Mutations in a nanobody modelled against bile acid 7-alpha dehydratase

The target is bile acid 7-alpha dehydratase from Actinomycetes: MDLAAIEDVRRLKYRYFRTLDLKLWDEFADTLAEDAVGRYGTHALGEPLVFEGRAAITEFMRANLGPAIVTVHIAHHPEITVDGDTATGSWAFEDTVIATEFGALIRGAGYYSDRYRRDADGNWRIVETGYRRIYESSQSLADTPSFALLSNMWATPTGQ

The starting nanobody, numbered sequentially rather than by an antibody scheme, is: EVQLVESGGGLVQAGGSLRLSCAASGFSRQPYAMTWYRQAPGKEREWVAAIDIIGMTVYADSVKGRFTISRDNSKNTVYLQMNSLKPEDTAVYYCNVGNVGKRDDEPSYWGQGTQVTVSS

A model of the two together, with the target as the first chain:
Amino acid sequence: MDLAAIEDVRRLKYRYFRTLDLKLWDEFADTLAEDAVGRYGTHALGEPLVFEGRAAITEFMRANLGPAIVTVHIAHHPEITVDGDTATGSWAFEDTVIATEFGALIRGAGYYSDRYRRDADGNWRIVETGYRRIYESSQSLADTPSFALLSNMWATPTGQ
Amino acid sequence: EVQLVESGGGLVQAGGSLRLSCAASGFSRQPYAMTWYRQAPGKEREWVAAIDIIGMTVYADSVKGRFTISRDNSKNTVYLQMNSLKPEDTAVYYCNVGNVGKRDDEPSYWGQGTQVTVSS
Repeated sequence: MDLAAIEDVRRLKYRYFRTLDLKLWDEFADTLAEDAVGRYGTHALGEPLVFEGRAAITEFMRANLGPAIVTVHIAHHPEITVDGDTATGSWAFEDTVIATEFGALIRGAGYYSDRYRRDADGNWRIVETGYRRIYESSQSLADTPSFALLSNMWATPTGQ
Repeated sequence: EVQLVESGGGLVQAGGSLRLSCAASGFSRQPYAMTWYRQAPGKEREWVAAIDIIGMTVYADSVKGRFTISRDNSKNTVYLQMNSLKPEDTAVYYCNVGNVGKRDDEPSYWGQGTQVTVSS
């Protein structure tokens, strides 16, 4: 059991979610191998969206997760298997998405199934990532007027 | 009763613009996803663009960069802004509401369609 590699993979996944939630797109992109494949759910097409390449994944997230979309992703109790310079990981996760311009709050949870590789520069990167939700729920903010988003770190102070 | 009503179609010259609207009514809750499809004469219906309840969007490659889908959840209305129109965009455009990733028993709803004709 390579505990150092396991810890490196854990930190990699934490960095993926942190940089996604904090919209740090250059750092987010660096968690992905150049040839990474992302499989993300889409409710519109009945099948996961598949993005091939670091650039495609990063652009999809950047284009869709603007300042009016607040996300927090929490990863839990990983099961990580390391084999030399490759690894796999299973992660429970929970997320919260607040989309004020759309009047929606989303909560969900599920499991990620990832593959990782230690690249020539010695850094671990995600080669495949994808999830399946156990549940996903939506709540209308129009139907819950006592809900108030009291702060949003992305809000633009414009004559506020 | 659930209804989807498209509007905004018409005749336009190549390079022109049109804005389609689809008003949804009779739903007991906000539709999770709203989608535009199109069907050209003699062709199968194809998806064009989709938007979910939090505003995440996806586009067909043939329209990416030219078309913009948007929605106003307070009005249960989805829009398709179509710019730089080409004769190949000529089709009947349909609005769809369905639960993508739905269970087998969840219904899918379609509008009547609106004709878009792009002349060269």

All structures and effects described here are computational predictions, and none has been confirmed by experiment.

Incorporating tyrosines in place of the binder's Val58 (CDR2) and Val100 (CDR3) is predicted to boost affinity. Val58 reaches only target Leu49, whereas Tyr58 also covers Phe60, plausibly because its ring spans both hydrophobic side chains. Tyr100 only grazes target His43, against which the valine rests. The contacts thus point to position 58, although the mutations are not separated. This mutant becomes the template, the best design so far, on which further mutations are made.

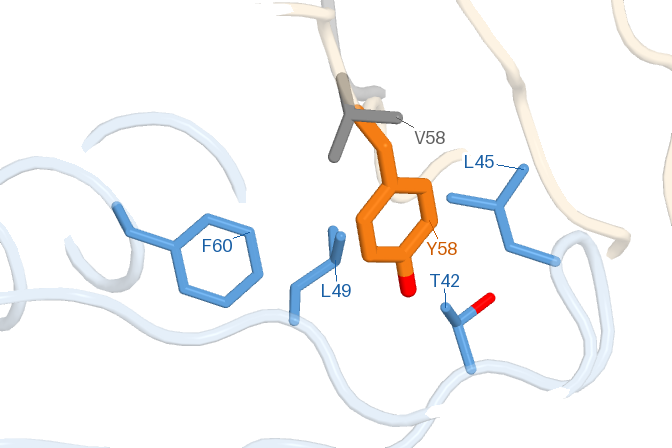
Tyrosine (orange) in place of binder Val58 (gray), with target Thr42, Leu45, Leu49 and Phe60 (blue). Each close-up shows one of several predicted models, with close polar atoms joined by dashes; only those that persist from model to model count as bonds in the text.

A CDR1 and CDR2 pair, isoleucine in place of Tyr32 and phenylalanine in place of Met56, strengthens predicted binding. Ile32 gives up a hydrogen bond to target Glu136 and lies against His43. Phe56 keeps the methionine's partners, target Phe60, Asn64 and Leu65, and a rigid ring may fit this largely hydrophobic patch better than a flexible chain. Both mutations enter the template.

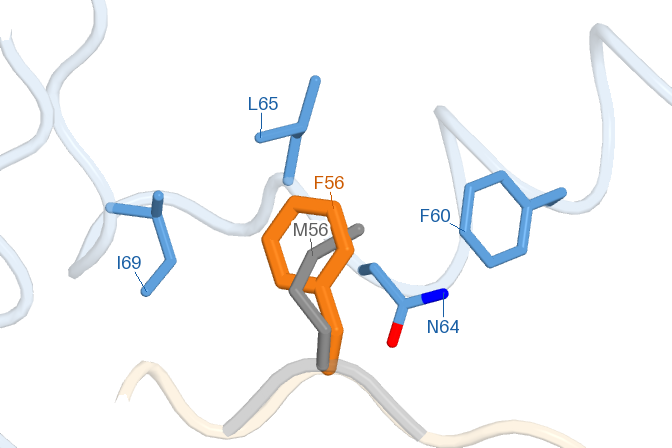
Phenylalanine in place of Met56, with target Phe60, Asn64, Leu65 and Ile69.

In silico, arginine in place of Ala33 (CDR1) with tryptophan in place of Ile54 (CDR2) should lower affinity sharply. In the template, Ala33 sits against target Ala44, and Ile54 against the strand residues Val97, Ala99 and Ile106. The mutant cannot be placed reliably on the target, perhaps because these sites lack room for such large side chains.

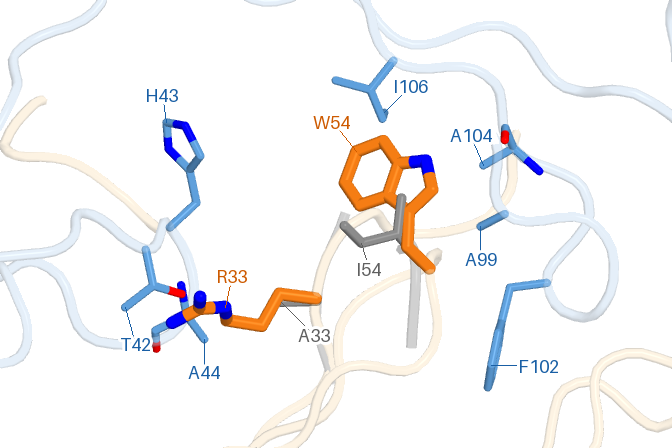
Tryptophan in place of Ile54 and arginine in place of Ala33, laid onto the template's pose, with target His43, Ala44, Ala99 and Ile106.

With glutamate in place of Ala33, again alongside tryptophan in place of Ile54, binding is expected to fall far below the template's. Once more no dependable complex emerges. Since opposite charges at position 33 fare alike, the likely cause is the shared tryptophan, or any large charged group beside target Ala44. The template is unchanged.

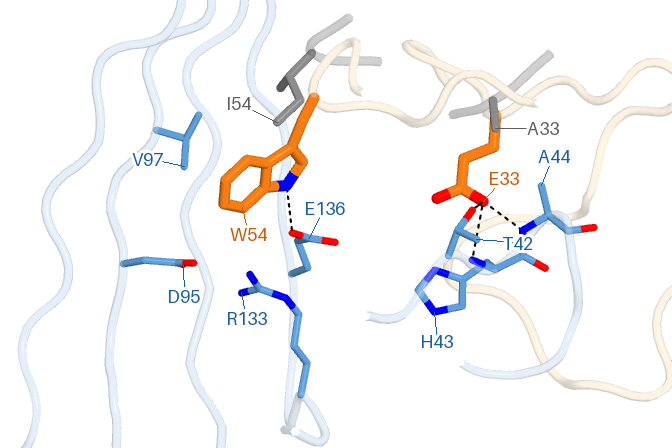
Tryptophan in place of Ile54 and glutamate in place of Ala33, with target His43, Ala44, Val97 and Glu136.

Introducing isoleucine in place of Gln30 (CDR1), asparagine in place of Tyr58 and alanine in place of Tyr100 is predicted to reduce affinity greatly. Asn58 retains target Leu49 but loses Phe60. The hydrogen bonds from Gln30 to the target's Phe102 backbone and from Tyr100 to its Glu136 backbone disappear, Ala100 only brushes His43, and the binder shifts. Removing two rings and these polar links probably costs more than the new contacts return.

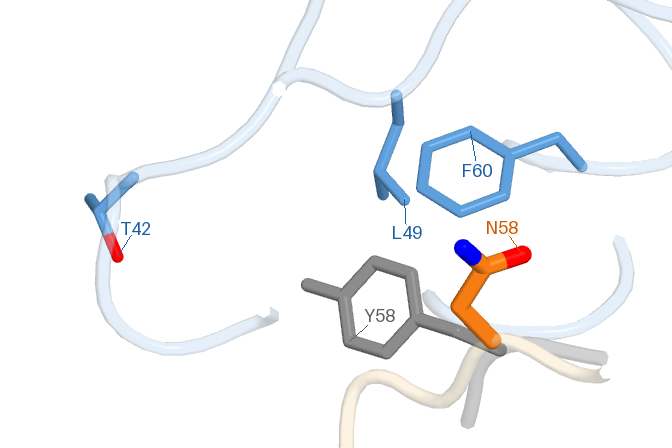
Asparagine in place of Tyr58, with target Thr42, Leu49 and Phe60.

Two CDR2 mutations, leucines in place of Ile51 and Ile53, weaken modelled binding substantially. Leu51 presses more closely on target Phe102, while position 53 stays in loose contact. The binder moves, gaining a salt bridge from its Arg29 to target Asp143 but drawing Ile32 and Ala33 off target His43 and Ala44. With hydrophobicity conserved, isoleucine's branching near the backbone may be what matters for the shape of CDR2.

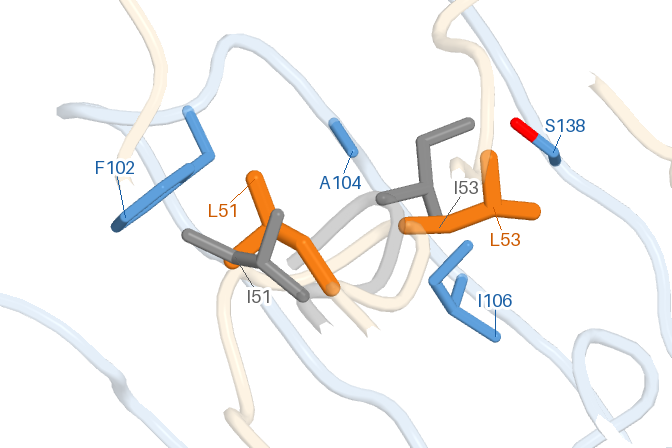
Leucines in place of Ile51 and Ile53, with target Phe102, Ala104, Ile106 and Ser138.

Computationally, valine in place of Ala50, aspartate in place of Phe56 and lysine in place of Tyr100 should lower affinity steeply. No credible binding mode remains. Aspartate would bring a charge against target Phe60 and Leu65, lysine removes the ring beside His43, and valine adds bulk near Ala44. Any of these could contribute.

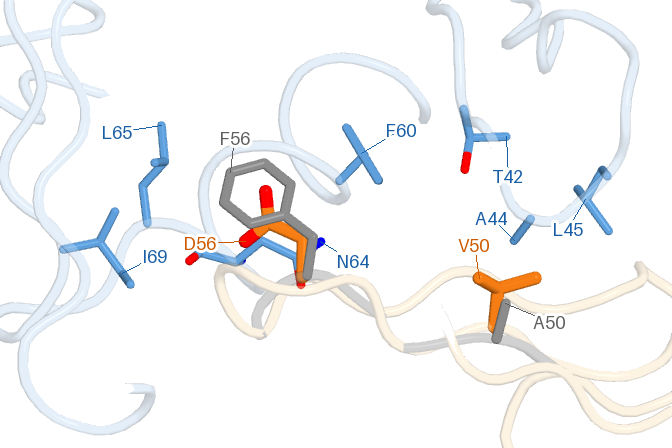
Aspartate in place of Phe56 and valine in place of Ala50, laid onto the template's pose, with target Ala44, Phe60, Asn64 and Leu65.

Once glutamine is in place of Phe56 and histidine in place of Tyr100, binding is expected to decrease markedly. Gln56 keeps target Asn64 but abandons Phe60 and Leu65, suggesting that even an uncharged polar group suits this patch poorly. His100 makes only slight contact with target His43 and lacks the tyrosine's hydrogen bond to the Glu136 backbone.

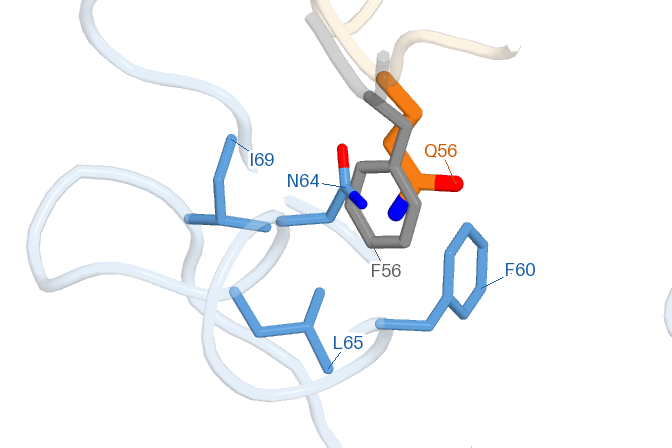
Glutamine in place of Phe56, with target Phe60, Asn64, Leu65 and Ile69.

Incorporating threonine in place of Ile53 and aspartate in place of Gly55, both in CDR2, is predicted to cause a large loss of affinity. The mutant has no trustworthy placement. Both original residues touch the target only lightly, near Phe102, so lost contacts explain little. Added polarity or a distorted CDR2 turn may be responsible.

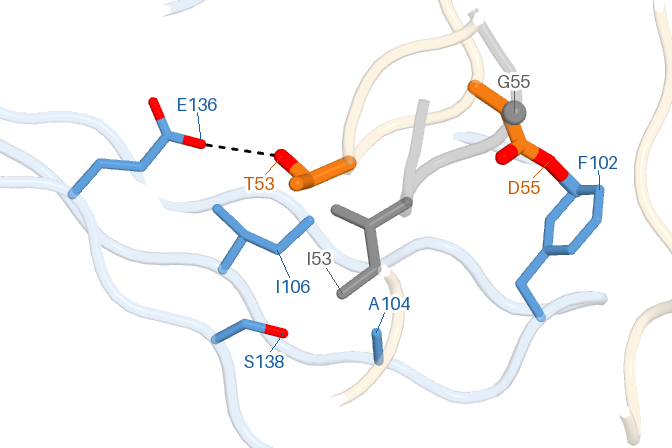
Threonine in place of Ile53 and aspartate in place of Gly55, with target Phe102, Ala104, Ile106 and Ser138.

A return to tyrosine in place of Ile32, with isoleucine in place of Gly55, strongly weakens predicted binding. Tyr32 finds no stable partner, whereas Ile32 meets target His43. Ile55 reaches target Phe102, but the binder shifts, and its Ala33 and Ile54 lose target Ala44 and Ala99, respectively. A side chain at position 55 may wedge its neighbours away.

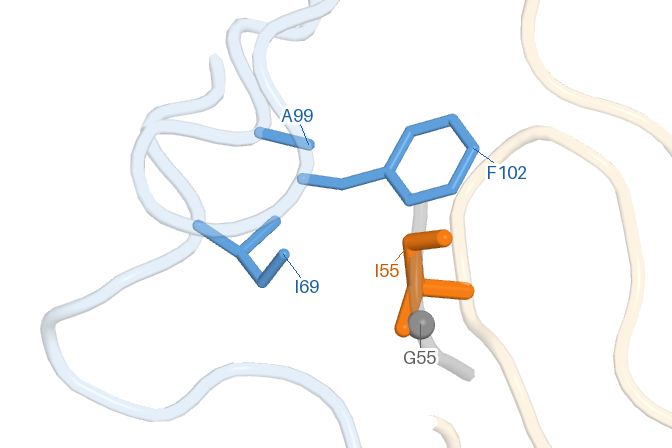
Isoleucine in place of Gly55, with target Ile69, Ala99 and Phe102.

In the model, aspartate in place of Ile32 with proline in place of Gly55 should lower affinity considerably. Asp32 leaves target His43 and only skims Ala44. Pro55 contacts target Phe102, and again the binder moves and its Ile54 parts from Ala99. This recurrence suggests that glycine's small size or backbone freedom is useful, though position 55 is never changed alone.

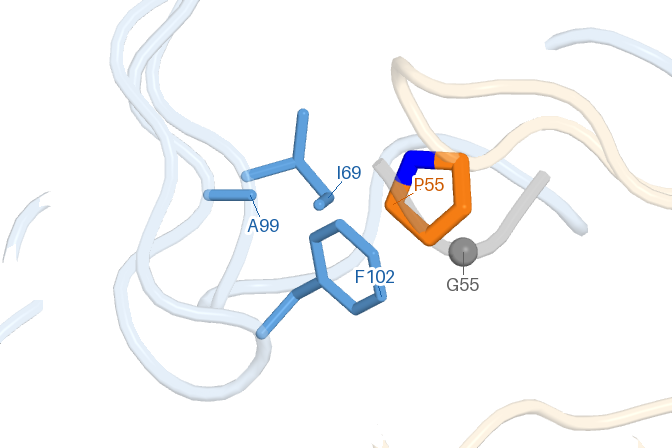
Proline in place of Gly55, with target Ile69, Ala99 and Phe102.

With lysine in place of Thr57 (CDR2), tyrosine in place of Gly98 and leucine in place of Glu106 (both CDR3), binding is expected to increase relative to the template. Where glycine has no steady partner, Tyr98 lies along the target loop at Ala44, Leu45 and Gly46. Lys57 preserves the backbone hydrogen bond to target Asn64 but loses the threonine's second bond, and binder position 106 makes no lasting contact either way. Elsewhere, binder Thr35 bonds to the target's Ala44 backbone and binder Arg29 forms a salt bridge with Asp143, while Ile32 leaves His43. The ring's new packing is the likeliest source of the gain, but it is not isolated. All three mutations join the template.

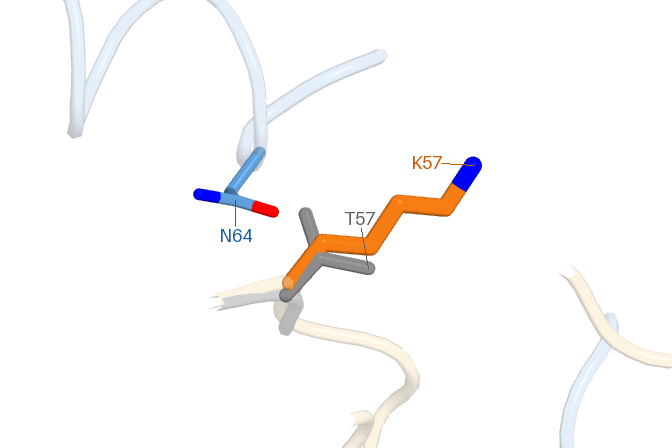
Lysine in place of Thr57, with target Asn64.

Introducing proline in place of Ile53 and leucine in place of Tyr98 is predicted to reduce affinity severely. In the current template Ile53 rests on target His43 and Ile106, and proline loses both. Leu98 keeps only target Ala44, probably because it lacks the ring's reach along the loop.

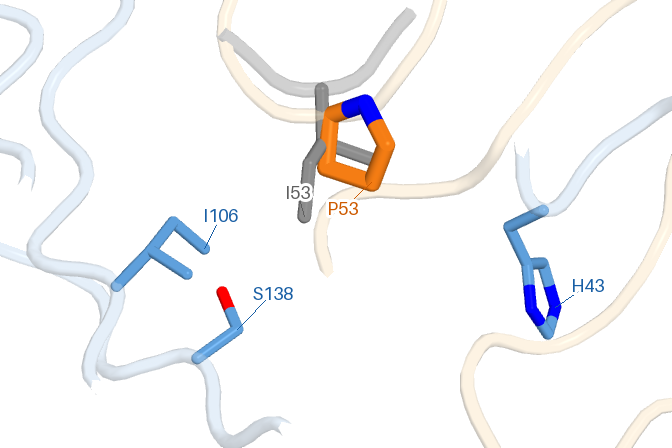
Proline in place of Ile53, with target His43, Ile106 and Ser138.

At the same CDR2 and CDR3 positions, asparagine in place of Ile53 and arginine in place of Tyr98 weaken modelled binding. Asn53 exchanges the hydrophobic packing for a hydrogen bond to target Glu136, and binder Phe56 loses target Ile69. Arg98 still lies on target Leu45 and Gly46, though not Ala44. Its long chain may partly imitate tyrosine, which would fit a smaller loss than in the preceding mutant.

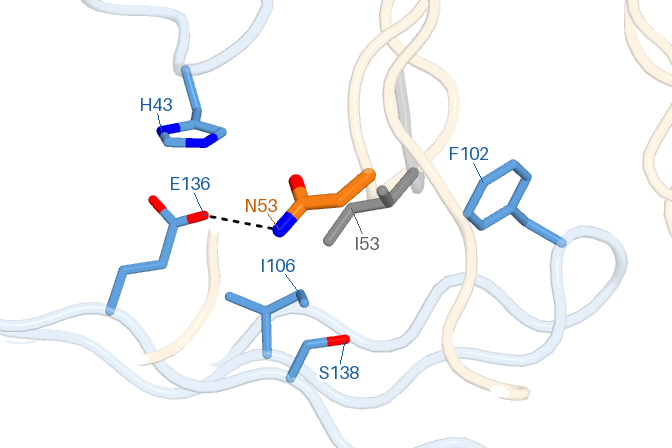
Asparagine in place of Ile53, with target His43, Ile106, Glu136 and Ser138.

In silico, glycine in place of Ala33 with serine in place of Asp52 (CDR2) should lower affinity. Without its methyl group, position 33 no longer meets target His43 and Ala44, and Ser52 lacks the aspartate's hydrogen bond and packing with His43. Both changes appear to loosen the hold on the same target loop.

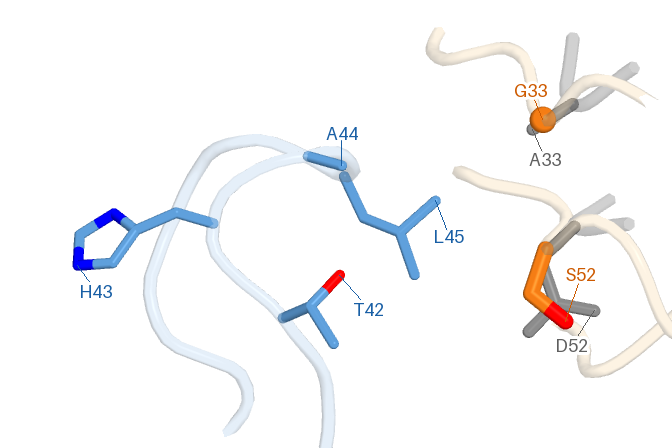
Serine in place of Asp52 and glycine in place of Ala33, with target Thr42, His43, Ala44 and Leu45.

Once asparagine in place of Ile53 is combined with alanine in place of Tyr58, binding is expected to drop far below the template's. Asn53 now bonds to target Ser138, again without isoleucine's packing. Ala58 retains target Leu49 but loses Phe60 and the tyrosine's hydrogen bond to Thr42. The binder shifts, breaking its Arg29 salt bridge and Thr35 hydrogen bond. The larger loss than in the other Asn53 mutant suggests that the Tyr58 ring is an important anchor.

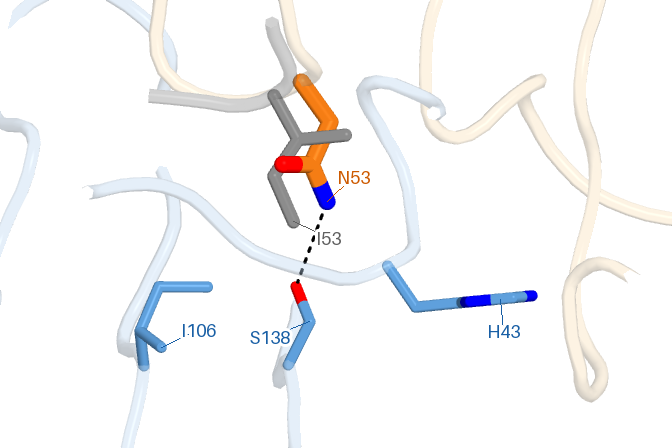
Asparagine in place of Ile53, with target His43, Ile106 and Ser138.

Incorporating serine in place of Pro31 (CDR1) and glutamate in place of Phe56 is predicted to reduce affinity heavily. The complex can no longer be modelled with confidence. Pro31 ordinarily sits against target Ala104 and Ser140, and Phe56 against Phe60, Asn64, Leu65 and Ile69. As with aspartate, a charge probably fits this patch badly, although the serine may contribute.

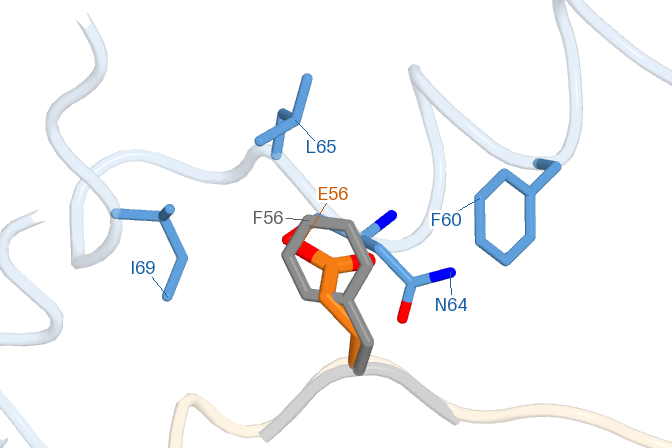
Glutamate in place of Phe56, laid onto the template's pose, with target Phe60, Asn64, Leu65 and Ile69.

The best design is the template carrying Ile32, Phe56, Lys57, Tyr58, Tyr98, Tyr100 and Leu106. It is predicted to bind far better than the starting nanobody, with moderate confidence in the modelled interface. Its sequence is: EVQLVESGGGLVQAGGSLRLSCAASGFSRQPIAMTWYRQAPGKEREWVAAIDIIGFKYYADSVKGRFTISRDNSKNTVYLQMNSLKPEDTAVYYCNVYNYGKRDDLPSYWGQGTQVTVSS

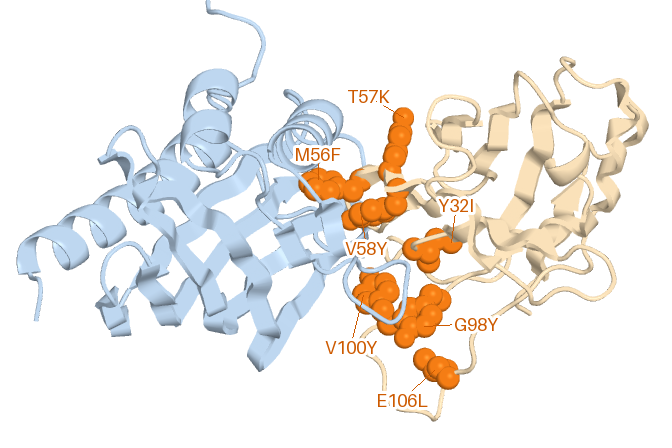
The final complex, with the target pale blue, the binder pale orange and side chains that differ from the start as orange spheres.

For this target, the predictions favor aromatic binder residues: phenylalanine at 56 against the patch around target Phe60, tyrosine at 58 across Thr42, Leu49 and Phe60, and tyrosines at 98 and 100 along the loop from His43 to Gly46. They favor keeping the binder's Ile51, Ile53 and Ile54 against the target surface formed by Val97, Ala99, Phe102 and Ile106, with glycine at 55, and keeping binder Ala33 and Asp52 beside target His43. Polar links from binder Arg29, Thr35 and the backbone at 57 complete the interface. They disfavor polar or charged residues at 53 and 56, small ones at 58, bulk at 33, 54 and 55, and new contacts that come with displacement from the target's His43 loop. Because every mutant combines mutations, these preferences for single positions remain inferences.